Q: How can a helical minibinder grip a site where exposed hydrophobic side chains lie among charged ones? The target is an aldolase from Aurantimonadaceae.

Target sequence: MSLMDRERDFENRYAHDQELRFRIEARRNKLVGLWAAEKLGLQGEEANAYAQDVIREVFLPNEVDVFKKIRRDFDAAKVEQSDHQIRRHMEDALMQAETELQAS

Starting binder: SALKRRLARQFKKLERQFLAVAAIFLRLFAGDPDADEIKRKIRRIKGKIAALNGNPDPSPQEYRALSEEAIDLPVEMTVFIVDN

Co-folded model of the target and the binder:
Amino acid sequence: MSLMDRERDFENRYAHDQELRFRIEARRNKLVGLWAAEKLGLQGEEANAYAQDVIREVFLPNEVDVFKKIRRDFDAAKVEQSDHQIRRHMEDALMQAETELQAS
Amino acid sequence: SALKRRLARQFKKLERQFLAVAAIFLRLFAGDPDADEIKRKIRRIKGKIAALNGNPDPSPQEYRALSEEAIDLPVEMTVFIVDN
């Protein structure tokens, strides 16, 4: 195997690892978004739309993150969930997303 | 100007995110006809990005306009990736 072949193989594995991390994070954001939608009293298409809004936060230029969006929305709607409860569900959603995407 | 520099930085962040997600999307769905509409949008936006990058002195309005046109496409790609 040439040095060029090893570099190509490393670059392919690196790209695959980056793809997997992106998919896990995106699925995590959908999962925690659906949980938050439930706490906001949203169902069906409204819950799906809210989860998509949570995914959207990754791309906004103002550095608002998923936690800050959910905290803000819960405060506005008077939803009684602590910061720890939100972060715990974000952690649970991450573990679930990892399991779903890494369990073939 | 300060405004133009800020809009250029925001555009460069969006460009990086868009290209990264587009690379993933195209790798996953290269042969999938259900993804054809999104692939067409990717090509169109890539063309506009190339035109802006070829302009030696874009206006603040040019940065803002392309950013506003492009911002929803990474989200659309991501939702498709999660659902498929």

A: It must cover the greasy surface while accommodating the charges. Binder helices 1 and 3 face target F22, I55 and F59, bordered by E19, K30 and R56. All structures and outcomes here are computed, not measured. Each step makes replacements in the parent, the best binder so far.

Q: What about D72->W and V75->D? In helix 3, D72 forms a salt bridge with target R56, and V75 packs against R56 and F59.

A: Predicted binding is far weaker. No reliable pose emerges, so any explanation is tentative, but a charge beside the F59 ring may be costly.

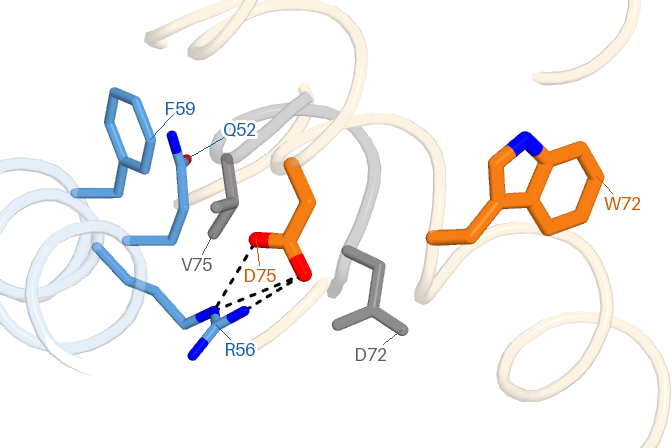
V75->D and D72->W near target Q52, R56 and F59, with old side chains gray, new ones orange and target residues blue. Here and below, any dashes link polar atoms that lie close in one sampled model; the text goes by what most predictions agree on, which may be fewer bonds.

Q: And Q17->F with D72->R? Q17, in helix 1, hydrogen-bonds to the target's V58 backbone and touches F59, while D72 pairs with R56.

A: The predicted loss is large. F17 keeps only the F59 contact, and R72 finds no steady partner, perhaps repelled by R56.

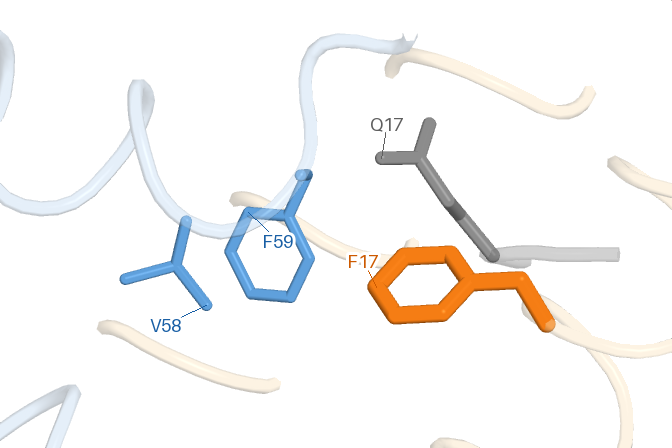
Q17->F beside target V58 and F59.

Q: R44, in helix 2, has no lasting target contact. What does R44->F do?

A: Predicted binding is essentially unchanged, and the parent stays. F44 also lies away from the interface.

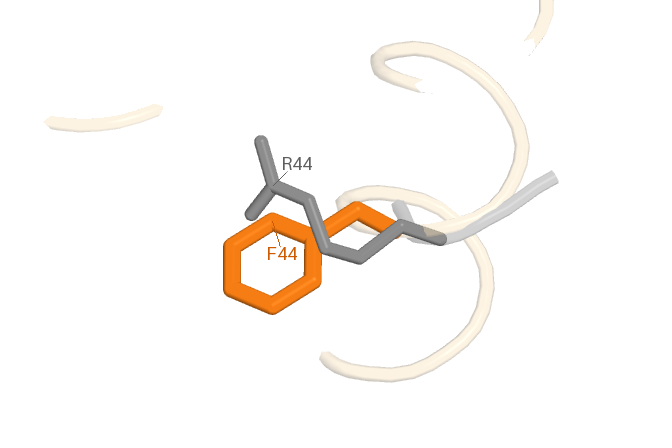
R44->F, with no target residue close enough to draw.

Q: How do V75->L and T78->A fare? V75 rests on target R56 and F59, and T78 on F22 and I55.

A: They are expected to reduce affinity sharply. L75 touches I55 and R56, A78 touches F22 and F59, and binder Q10 and Q17 lose their links to target P61 and V58. Redistributing bulk may shift the binder's seating.

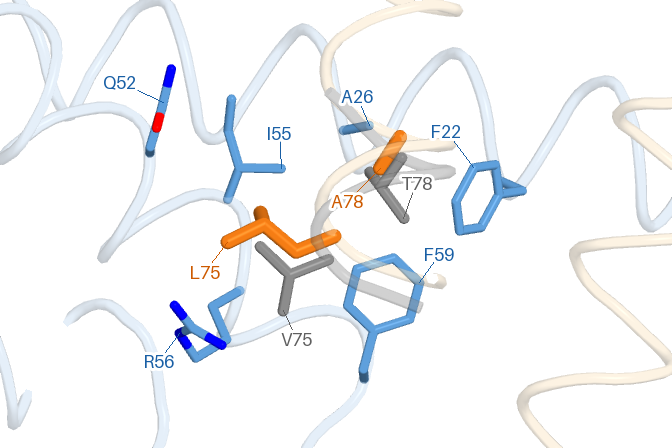
V75->L and T78->A among target F22, I55, R56 and F59.

Q: What of I71->N and P74->Y, where I71 touches target L60 and P74 touches F59?

A: There is no clear predicted change. N71 hydrogen-bonds to R56 and the L60 backbone, and Y74 meets F22 and F59. Contacts lost by binder Q10, Q17 and V21 may offset these additions.

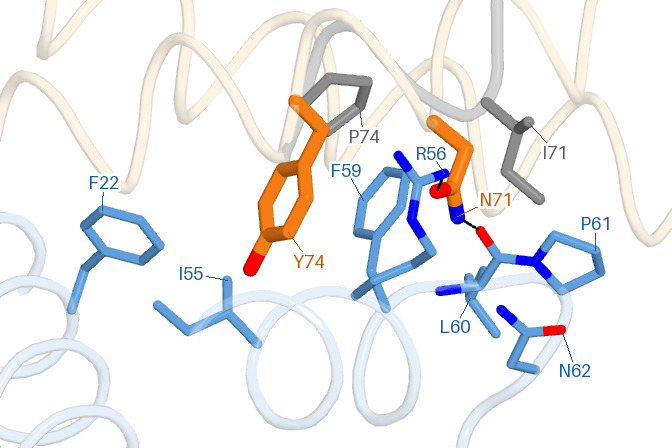
I71->N and P74->Y near target F22, R56, F59 and L60.

Q: Consider V75->Q and D83->E. V75 lies against target R56 and F59, and D83 forms a salt bridge with K30.

A: Predicted binding is much weaker. E83 keeps the bridge and Q75 hydrogen-bonds to the R56 backbone, but binder Q10 and Q17 again lose contacts. The longer side chain at 75 is the likelier cause.

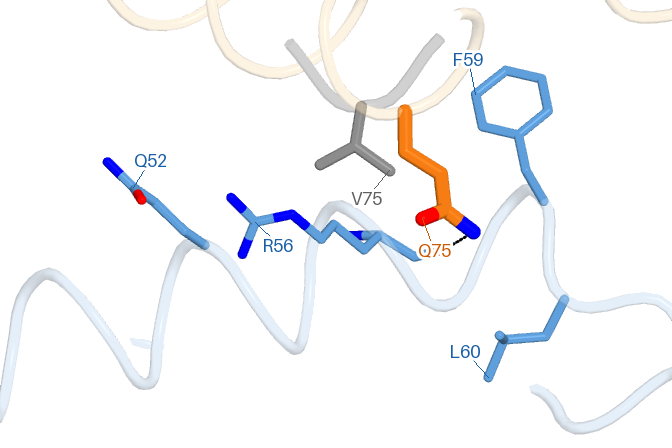
V75->Q beside target Q52, R56, F59 and L60.

Q: What about K39->E and D72->N? K39, in helix 2, has no steady target contact, and D72 pairs with target R56.

A: This brings a large predicted gain and becomes the parent. N72 hydrogen-bonds to R56, while E39 stays off the interface. Binder L28 gains target R23, T78 gains F59, and Q17 moves its hydrogen bond to the F59 backbone. A neutral residue at 72 may allow better seating, though neither replacement is tested alone.

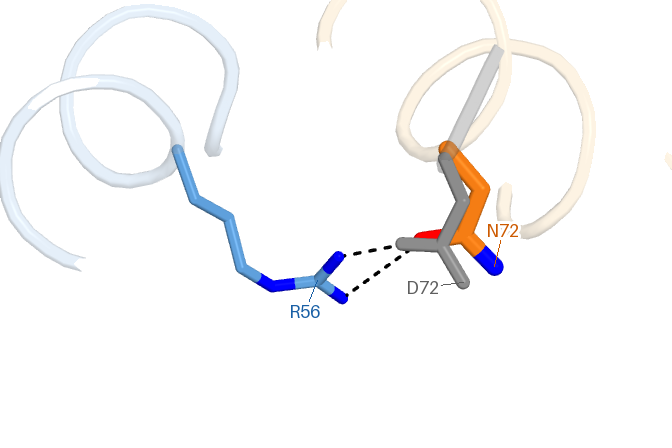
D72->N beside target R56.

Q: And R27->K with N72->Y? Binder R27, in helix 1, forms a salt bridge with target E19, and N72 hydrogen-bonds to R56.

A: The pair is expected to reduce affinity greatly. K27 preserves the bridge, but Y72 only leans on R56, and binder Q17, L28 and T78 each lose a contact. The ring may be too bulky here.

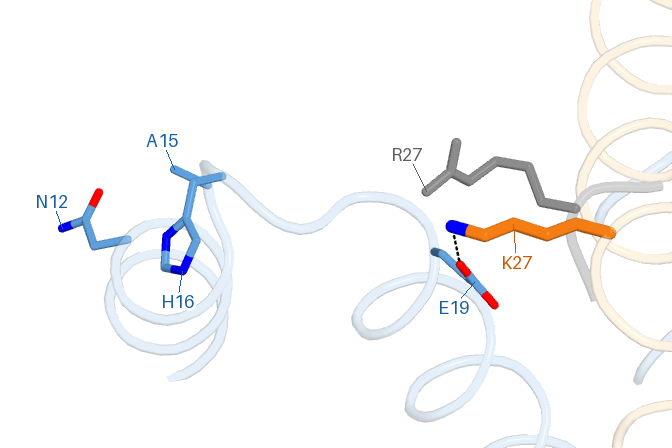
R27->K near target A15, H16 and E19.

Q: P74 sits against target F59. What does P74->L do?

A: Predicted binding is stronger, and L74 is carried forward. It still touches F59, and binder I71 now reaches R56 and F59, although Q17 and V21 loosen from F59. Leucine plausibly covers the ring well and suits a helix better than proline.

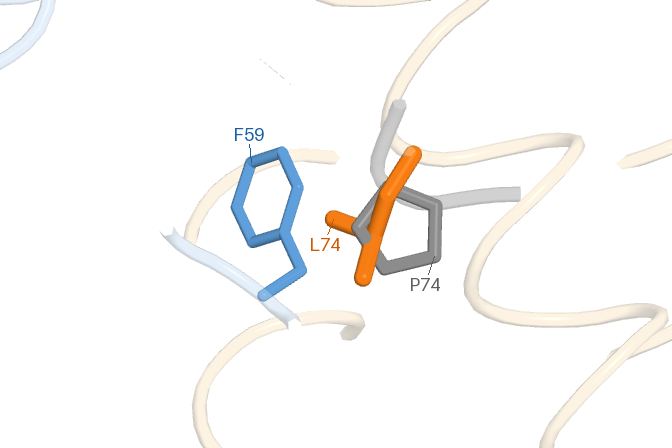
P74->L beside target F59.

Q: How about Q17->N and I24->V in helix 1? Q17 now only grazes target V58 and F59, while I24 contacts E19 and F22.

A: Predicted affinity holds level. N17 brushes F59 and V24 keeps only E19, suggesting that both positions tolerate shortening.

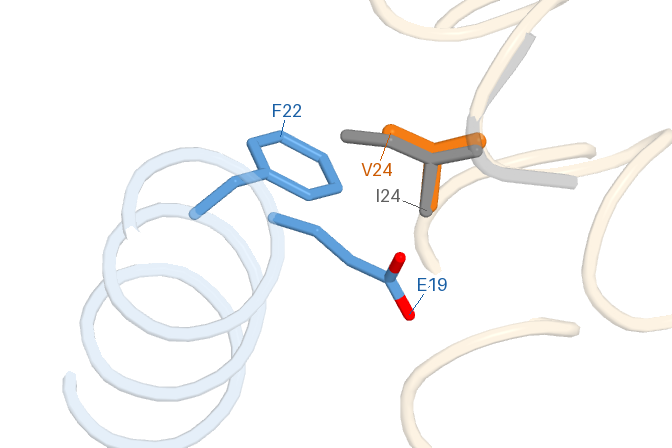
I24->V near target E19 and F22.

Q: What follows from A22->V and N72->T? Binder A22 has no stable target contact, and N72 hydrogen-bonds to target R56.

A: Neither a gain nor a loss is predicted. V22 stays clear of the target and T72 scarcely reaches R56, so that hydrogen bond seems dispensable.

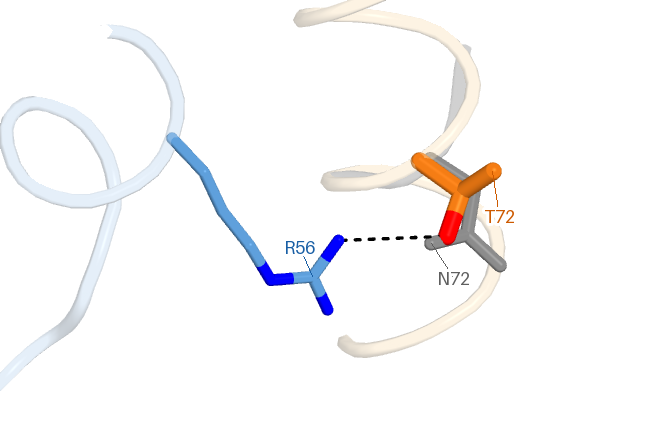
N72->T beside target R56.

Q: And N72->Q, at that same hydrogen bond to target R56?

A: Predicted binding is about the same. The longer amide keeps the bond, and the parent retains N72.

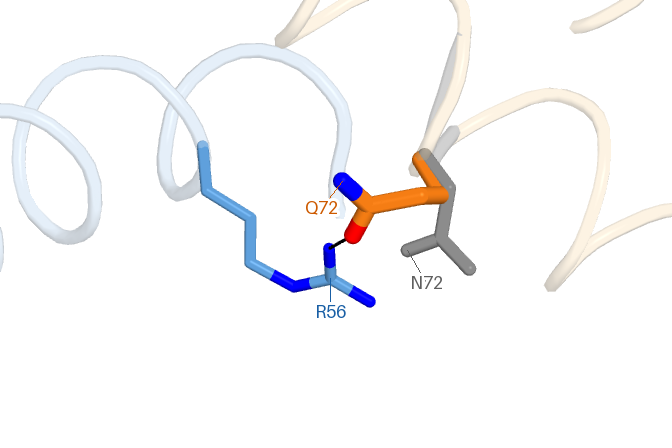
N72->Q beside target R56.

Q: What about V75->Y and D83->V? V75 contacts target R56, and D83 pairs with K30.

A: A large loss is predicted. Y75 hydrogen-bonds to Q52 and touches R56, V83 hardly meets K30, and binder Q10 and I71 lose their contacts with P61 and R56. Crowding at 75 or the missing bridge could be responsible.

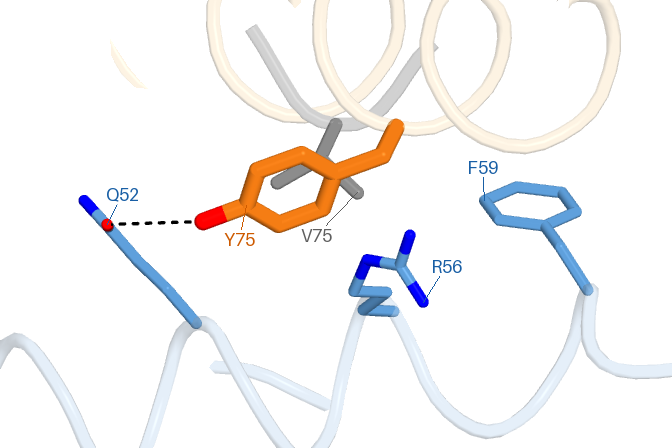
V75->Y among target Q52, R56 and F59.

Q: Take V75->T and D83->Q, starting from those same contacts with target R56 and K30.

A: Predicted affinity barely moves. T75, shaped much like valine, still rests on R56, while Q83 only skims K30. The bridge thus appears optional, pointing to tyrosine's bulk in the previous step.

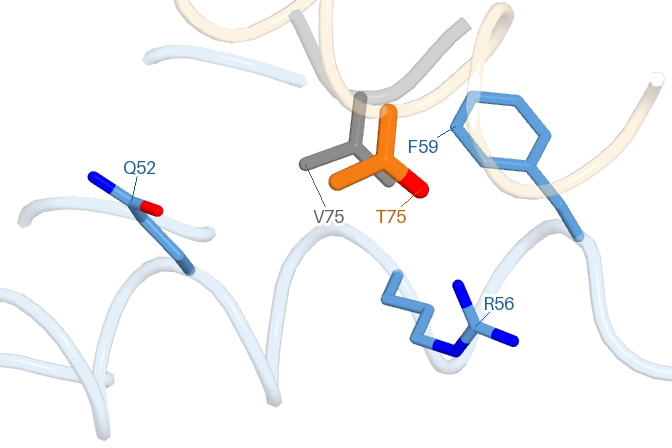
V75->T among target Q52, R56 and F59.

Q: What of I24->V with L74->V? I24 touches target E19 and F22, and L74 touches F59.

A: Predicted binding stays comparable. V24 gives up F22, and V74 keeps F59. Binder Q17 and V21 return to F59 as I71 leaves it, perhaps compensating.

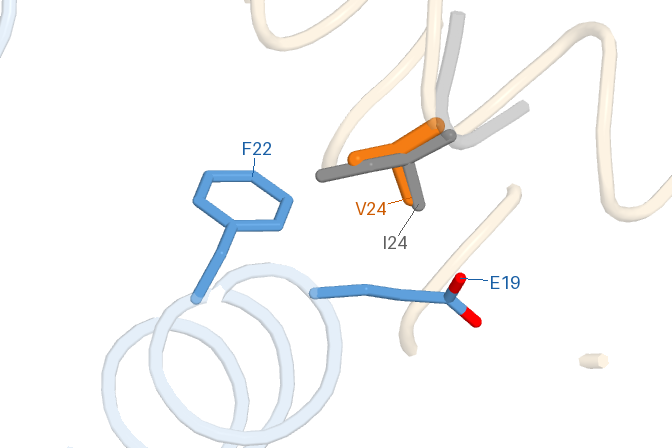
I24->V near target E19 and F22.

Q: Binder R27 pairs with target E19. How does R27->K fare alone?

A: It is expected to leave affinity unchanged. Lysine keeps the salt bridge, which implicates N72->Y in the earlier predicted loss.

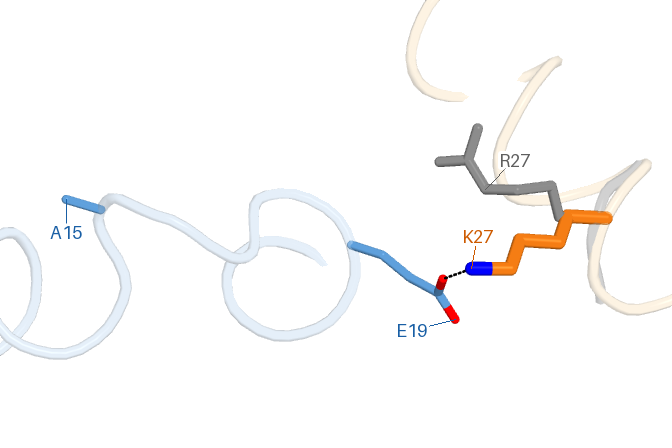
R27->K near target A15 and E19.

Q: And Q17->Y with T78->Q? Q17 grazes target V58 and F59, and T78 sits on F22 and I55.

A: Predicted binding is far weaker. Y17 packs against F59, Q78 adds A26, and binder I81 gains F22. These added contacts do not explain the result, though a long polar side chain may suit this hydrophobic patch poorly.

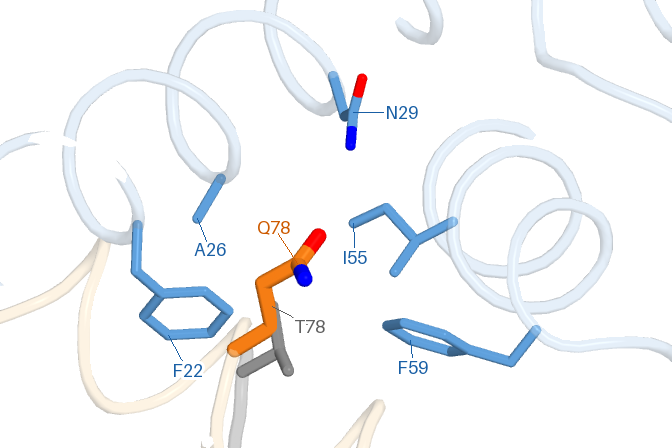
T78->Q among target F22, A26, I55 and F59.

Q: What about L74->Q and V82->A? L74 touches target F59, while V82 packs against target A26, R27 and K30, with a backbone hydrogen bond to R27.

A: They are expected to reduce affinity. Q74 still meets F59, and A82 keeps the hydrogen bond but stops packing against target R27. Either replacement could cost hydrophobic burial.

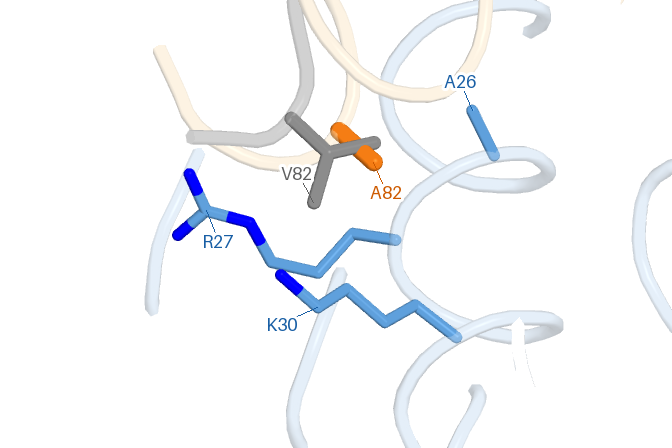
V82->A beside target A26, R27 and K30.

Q: Which design comes out best?

A: The one carrying K39->E, D72->N and P74->L. Its predicted binding is far stronger than the starting binder's, and its modelled interface is confident.

Final binder: SALKRRLARQFKKLERQFLAVAAIFLRLFAGDPDADEIERKIRRIKGKIAALNGNPDPSPQEYRALSEEAINLLVEMTVFIVDN

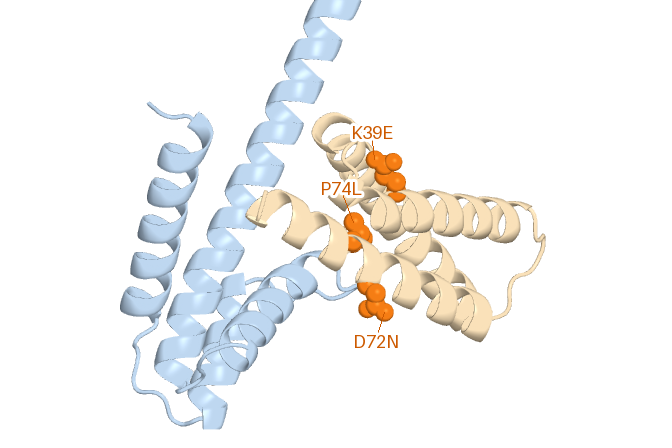
The final complex, with the target pale blue, the binder pale orange and side chains that differ from the start as orange spheres.

Q: What does this target want from a binder?

A: The predictions favor a closely fitted helix 3. Binder I71 and L74 cover target F59, V75 rests on R56, T78 meets F22 and I55, and V82 lies against A26, R27 and K30. They favor an aliphatic side chain at 74, valine or threonine at 75, and a neutral polar one such as asparagine, glutamine or threonine at 72. In helix 1, V21 and I24 cover target F22, and either arginine or lysine at 27 pairs with E19. The salt bridge from binder 83 seems optional.

They disfavor aromatics or arginine at 72 and larger or charged side chains at 75. Aromatics at 17, changes at 78 and trimming 82 also accompany predicted losses. All these cautions come from paired replacements, so individual blame remains an inference.